# Binding a charged helical site on a GspE N-terminal domain

This site mixes hydrophobic side chains with arginines and glutamates, so a binder has to cover nonpolar surface while accommodating charges of both signs. The target is a type II secretion system protein from Planctomycetota that contains a GspE N-terminal domain, and the sequence shown may be just one domain of it. Nothing here has been tested at the bench: structures and effects on binding are all model predictions.

Target: MSENTIQIGQILIQQGVLSEQQVFEISQAQKKNPNVPFGVLAERLFDVTSQTIEQAWIEQYHHFTGTTDLRDQEIDERVLSVINRRQAWQFEVLPLRYEPTGELLVAASKHRLARAVSFMTNQMESTCLFRVANRTQLRDFLSRHYPMSEVTEEILCRAREMAHA

Starting design, an 87-residue minibinder: SLEGFSEGEKKSLEILDKVKKDPKKQKILLAIISARENNDLPALDKALKEVDLSDEEFGDFIFRVLQYASEKNPEIRKVAERNFDRF

A model of the two together, with the target as the first chain:
Amino acid sequence: MSENTIQIGQILIQQGVLSEQQVFEISQAQKKNPNVPFGVLAERLFDVTSQTIEQAWIEQYHHFTGTTDLRDQEIDERVLSVINRRQAWQFEVLPLRYEPTGELLVAASKHRLARAVSFMTNQMESTCLFRVANRTQLRDFLSRHYPMSEVTEEILCRAREMAHA
Amino acid sequence: SLEGFSEGEKKSLEILDKVKKDPKKQKILLAIISARENNDLPALDKALKEVDLSDEEFGDFIFRVLQYASEKNPEIRKVAERNFDRF
Repeated sequence: MSENTIQIGQILIQQGVLSEQQVFEISQAQKKNPNVPFGVLAERLFDVTSQTIEQAWIEQYHHFTGTTDLRDQEIDERVLSVINRRQAWQFEVLPLRYEPTGELLVAASKHRLARAVSFMTNQMESTCLFRVANRTQLRDFLSRHYPMSEVTEEILCRAREMAHA
Repeated sequence: SLEGFSEGEKKSLEILDKVKKDPKKQKILLAIISARENNDLPALDKALKEVDLSDEEFGDFIFRVLQYASEKNPEIRKVAERNFDRF
């Protein structure tokens, strides 16, 4: 994990949010308070927004895990019922299976990962593990496992035409 | 034609055919669409409260309309977030 994990501080430097000196100062503060996450200290010390920290965490996580191809994932249909179809589409999450050690493996897109993590963690008693999937592929799998009507601009256009008929 | 529409879109078109025949649902849907176009958040919230949530098919459809509308408009997203839990 840590030996090959890009550090959040480095991501924030690359994004132009923090200087190397500021990251050093946060790291020193974290040594004094090792249980306080780097992101919390960045917010406190340098007014980095929580949204910016969240995006950096998402980049870090994606760098570590890569992108999974859902065609290669084993999906246990029994776990699909842990959420309903509205939740699956609202948060763009697809439960895949329980791991032998008891964790629920969940696919999510990079775009929605933070909301997906927050939702599933509050929803489930089990620990959840996340895999990042391409959003188009994920939505295709969602349409198969949680079929719902789909709204596009074309659908809204036809709805408006209904009023003029 | 239905060619080129996803299965989800075909489902939406079937729902629209039913809405054509249901003046109450038609009024609600057009109010939501108009509120979206005009960025009229009070009108949007009012229209959403009129949706009969026991009608699962129409409720699902309006939920998807709201989700679609909220993706590109932060003000609509705020109204959507207040309403998603009711759906």

Binder helices 1 and 2 lie against the target's C-terminal helix and the loop before it. Binder helix 4 reaches from that loop to target R85, R86 and W89. All mutations are in the binder, and each variant is built on the best design so far and compared with it.

## Helices 1 and 2 against the target's C-terminal region

S12D: predicted binding deteriorates relative to the starting design. In helix 1, S12 hydrogen-bonds to the backbone of target E150 and rests against I155. Aspartate keeps only the I155 contact, and binder G8, E9 and K11 also lose contacts with target S149 and E150. A carboxylate cannot donate a hydrogen bond as a hydroxyl does, which probably loosens the helix from this acidic loop.

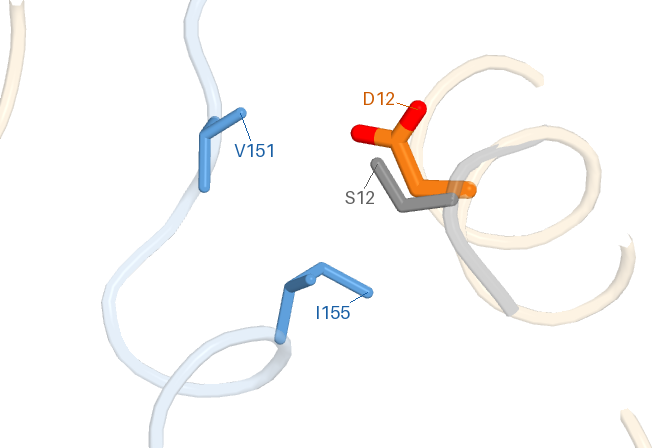
S12D near target V151 and I155, with the old binder laid onto the new pose, the old side chain gray, the new one orange and target residues blue. Only one of the repeated predictions is pictured each time, with dashes for its possible hydrogen bonds; some don't hold up in repeat predictions, and the text doesn't count them.

The E37D variant is predicted to bind about as well as the starting design. The shorter acid in helix 2 keeps the salt bridge to target R160 but no longer lies against it. The charge pair seems to tolerate either length. E37 stays.

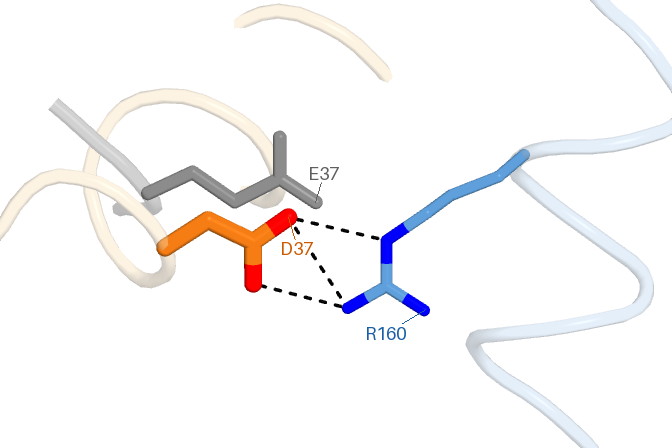
E37D beside target R160.

## Helix 4 and the flanking contacts

The triple mutation E9H+R36S+R64F greatly weakens predicted binding. In helix 1, H9 lacks the hydrogen bond that E9 makes to target T152. In helix 2, S36 gives up the salt bridge to target E153 and the contact with L156. In helix 4, F64 still meets target W89 and M148, but loses V151 and the hydrogen bond to the S149 backbone. Polar anchors disappear on three helices at once, so no single mutation can take the blame.

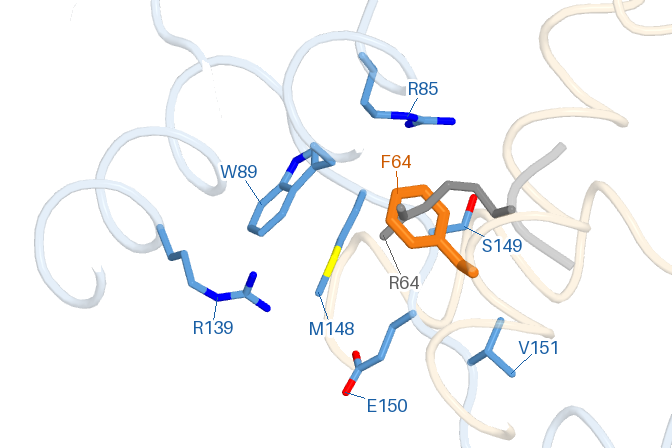
R64F among target residues including W89, R139, M148, S149 and V151.

For K11R+Q26E+R64K, predicted binding is steady. R11 touches target S149 as K11 does, while E26 in helix 2 only grazes target M162. K64 remains a positive charge near target R139 and loses W89, which binder F63 now contacts instead. These changes may be minor or may offset one another, and none is kept.

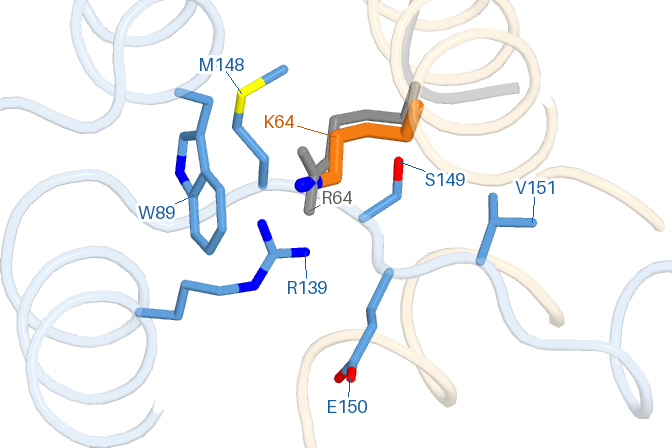
R64K with target W89, R139 and residues M148 to V151.

In the F5Y+R36E+F63L variant, the binder's modelled hold on the target is essentially unchanged. Y5, in the N-terminal loop, adds hydrogen bonds to target E154 and R158. E36 trades the salt bridge with target E153 for one with R160, previously a nearby like charge. L63 in helix 4 keeps target R86 but loses Q90. Position 36 appears able to pair with either charged neighbor, but the starting design remains the best so far.

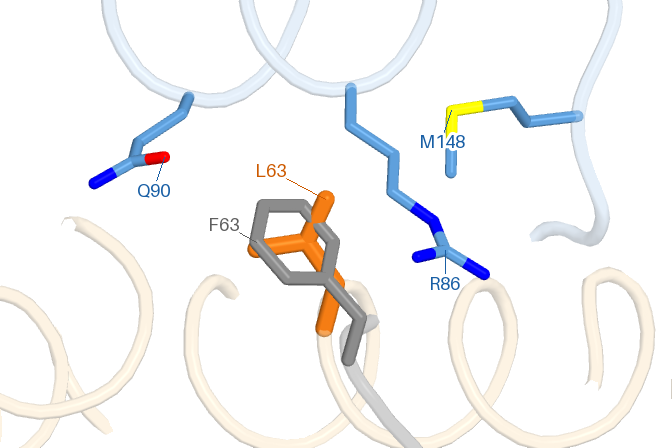
F63L beside target R86, Q90 and M148.

Under R64E, the interface is expected to become weaker. An acid might seem suited to a position near target R139, yet no salt bridge forms. E64 keeps target M148 and V151 but loses W89 and the hydrogen bond to the S149 backbone, and binder Q67 loses its hydrogen bond to the W89 backbone. Those losses plausibly outweigh any relief from charge repulsion.

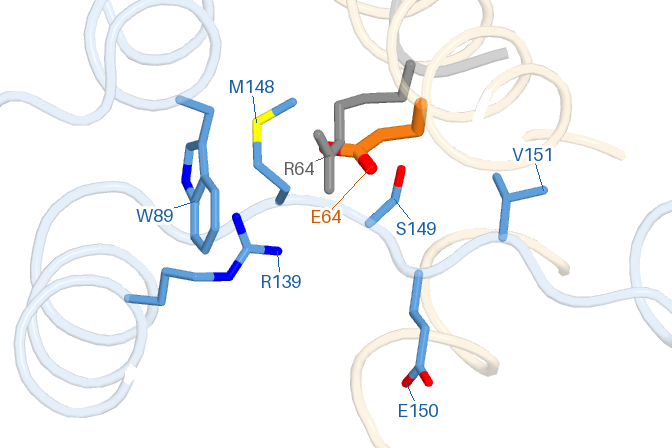
R64E with target W89, R139 and residues M148 to V151.

K11R+F61L+V65T: predicted binding improves over the starting design. R11 reaches target P147, whereas K11 touches S149. In helix 4, F61 lies against target V151 and I155, and V65 against V151 and L156, but L61 and T65 only brush the target. Elsewhere, binder L13 gains target R158 and binder R64 settles against S149. The contacts do not readily explain the gain, and no one mutation earns the credit. All three are carried forward.

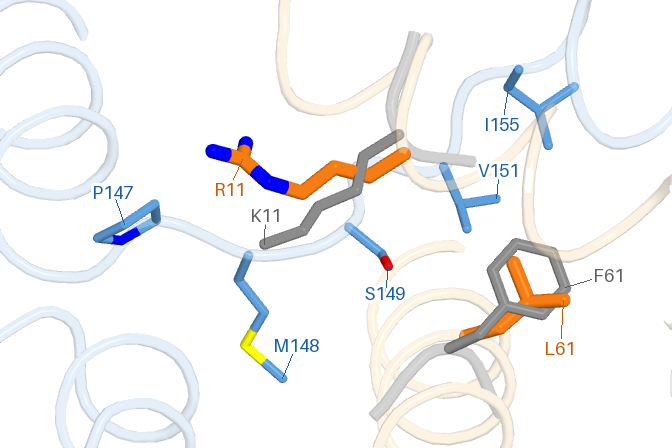
K11R and F61L near target P147, M148, S149, V151 and I155.

The L53E+L61F+T65V variant is computed to be about as good a binder as the new best design. Position 53, in a loop, has no lasting target contact either way. F61 and V65 recover their hydrophobic contacts, while binder R64 loses its packing against target S149 and V151. Fuller packing at 61 and 65 brings no evident benefit here, so L53, L61 and T65 stay.

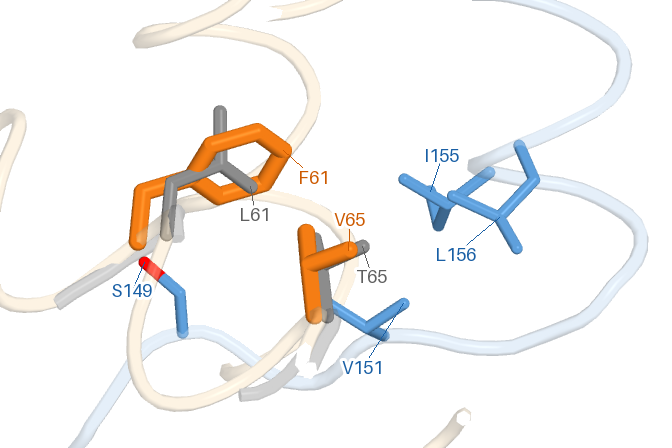
L61F and T65V facing target S149, V151, I155 and L156.

## The two ends of the interface

In helix 2, L30M leaves predicted binding much as it is. Leucine touches target M162 and A163, and methionine only A163. This spot near the target's C-terminus seems to accept either hydrophobic side chain, and L30 is retained.

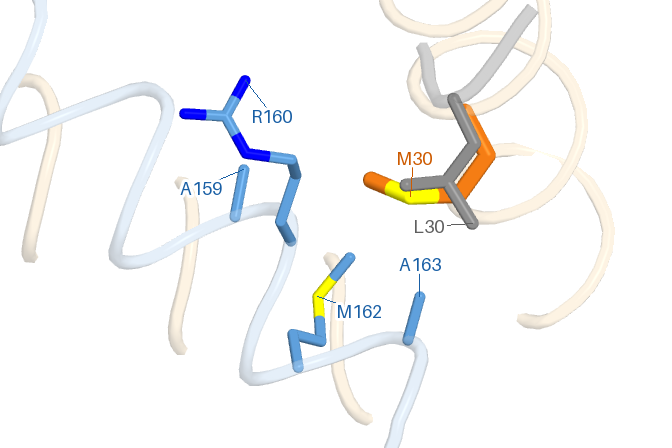
L30M near target A159, R160, M162 and A163.

For F5M+V19P+E56L, predicted binding is far lower. The variant cannot be placed on the target with confidence, so its contacts are unknown. It replaces the ring lying on target E154 and R158, the valine touching target M162, and the helix 4 acid paired with target R85. Proline also lacks the backbone NH that a helix relies on and may distort helix 1, but that cause is not isolated.

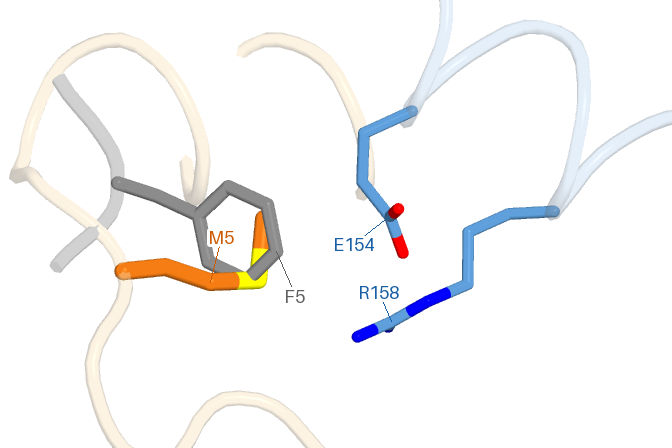
F5M near target E154 and R158, with the variant laid onto the earlier design's pose.

With L29Q+E56I+F87L, the binder's predicted hold is weaker. Position 29 in helix 2 makes only glancing contact before and after. I56 cannot keep the salt bridge to target R85 and also loses a backbone hydrogen bond to R86. At the binder's C-terminus, L87 loses the backbone hydrogen bond that F87 makes to target R86. Both variants lacking E56 fare worse, which suggests that these arginines favor an acidic partner, though each variant carries other mutations.

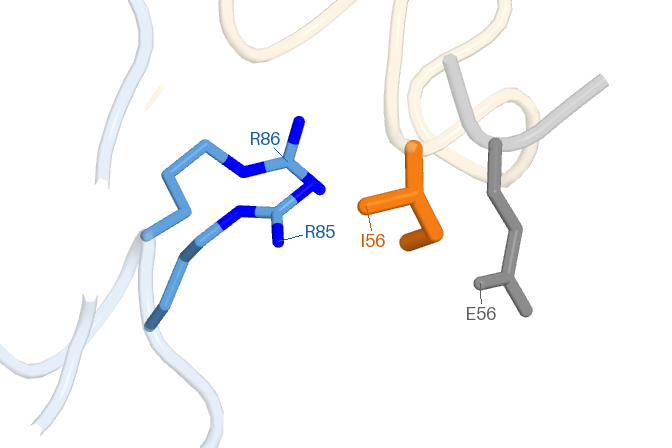
E56I facing target R85 and R86.

## The W89 and M148 patch and the periphery

Under R64M, the modelled interface becomes stronger. Methionine keeps target W89 and M148 and removes the positive charge near R139, while giving up V151 and S149. The backbone of binder L61 now hydrogen-bonds to target S149, and binder Q67 meets target Q90. A flexible, neutral chain probably suits this patch because it packs without bringing a charge. Arginine, lysine and glutamate are all charged, and the rigid phenylalanine is seen only alongside other mutations. M64 joins the best design so far.

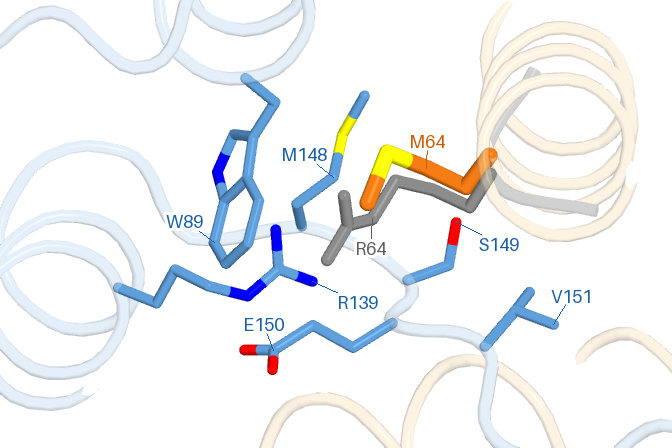
R64M with target W89, R139 and residues M148 to V151.

K20A: predicted binding holds steady. Alanine in helix 1 still touches target M162, so the long chain and charge of lysine appear to add little. K20 stays.

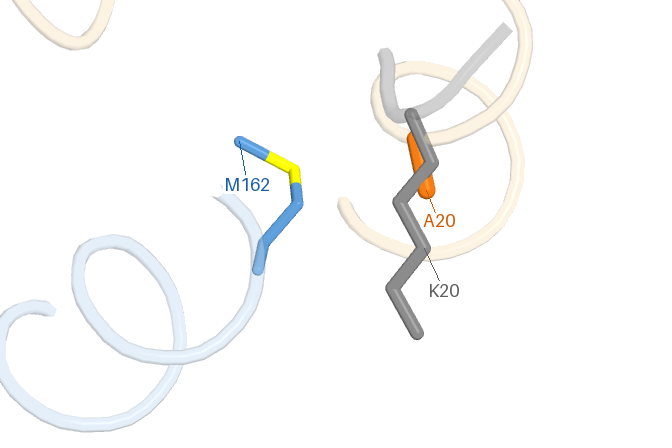
K20A beside target M162.

The R11K+M64R+T65V variant is predicted to be a worse binder than the best design so far. K11 loses target P147, and V65 regains packing on target V151 and L156. R64 recovers its hydrogen bond to the target S149 backbone but puts a positive charge back near R139, while the contacts from binder L61 to S149 and binder Q67 to Q90 vanish. This fits the preference for methionine at 64, although three reversions act together. None is kept.

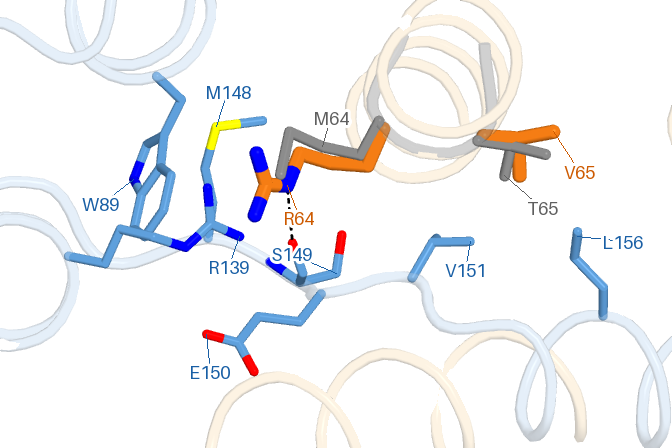
M64R and T65V among target residues including W89, R139, M148, V151 and L156.

In helix 3, E50K leaves predicted binding about the same. Neither side chain makes a lasting target contact, which likely explains why reversing the charge matters little. The backbone hydrogen bond from binder L61 to target S149 disappears without evident cost. E50 is retained.

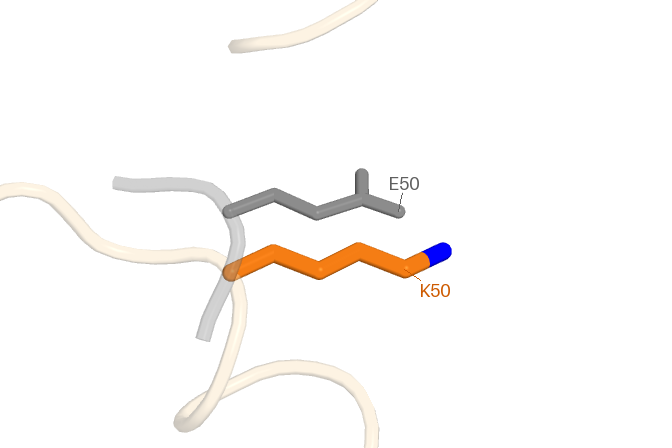
E50K, with no target residue close enough to be drawn.

## The resulting interface

The best design overall is K11R+F61L+R64M+V65T. It is predicted to bind better than the starting design, and its interface is modelled with confidence.

Final design: SLEGFSEGEKRSLEILDKVKKDPKKQKILLAIISARENNDLPALDKALKEVDLSDEEFGDLIFMTLQYASEKNPEIRKVAERNFDRF

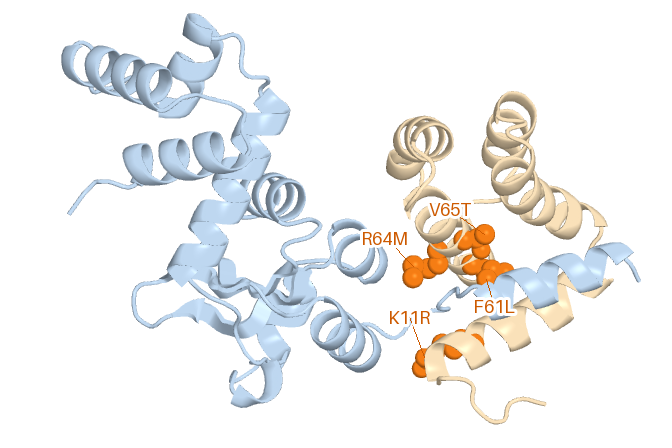
The whole final complex, with the target pale blue, the binder pale orange and the side chains that differ from the start as orange spheres.

The clearest preferences in the predictions come from single mutations. Binder position 64 favors methionine over charged arginine or glutamate against target W89 and M148. Position 12 favors serine, a small hydrogen-bond donor, over aspartate at the backbone of target E150.

The favored model also covers the target's C-terminal helix with binder F5, L13, L16, V19, L30 and I33, and lays binder Y68 across target V151, T152, E153 and L156, though most of these positions are not varied. Binder acids meet target arginines: E37 pairs with R160, E56 with R85, D60 with R85 and R86, and E71 with R112 and R135. Binder E9 hydrogen-bonds to target T152, and binder R36 pairs with target E153. R11, L61 and T65 are favored only as a group, while positions 20, 30, 37 and 50 tolerate the replacements tried.

The predictions argue against an acid at 12 or 64. Less certainly, because the evidence comes from combined mutations, they disfavor proline within helix 1, a hydrophobic residue at 56, and stripping several polar anchors at once.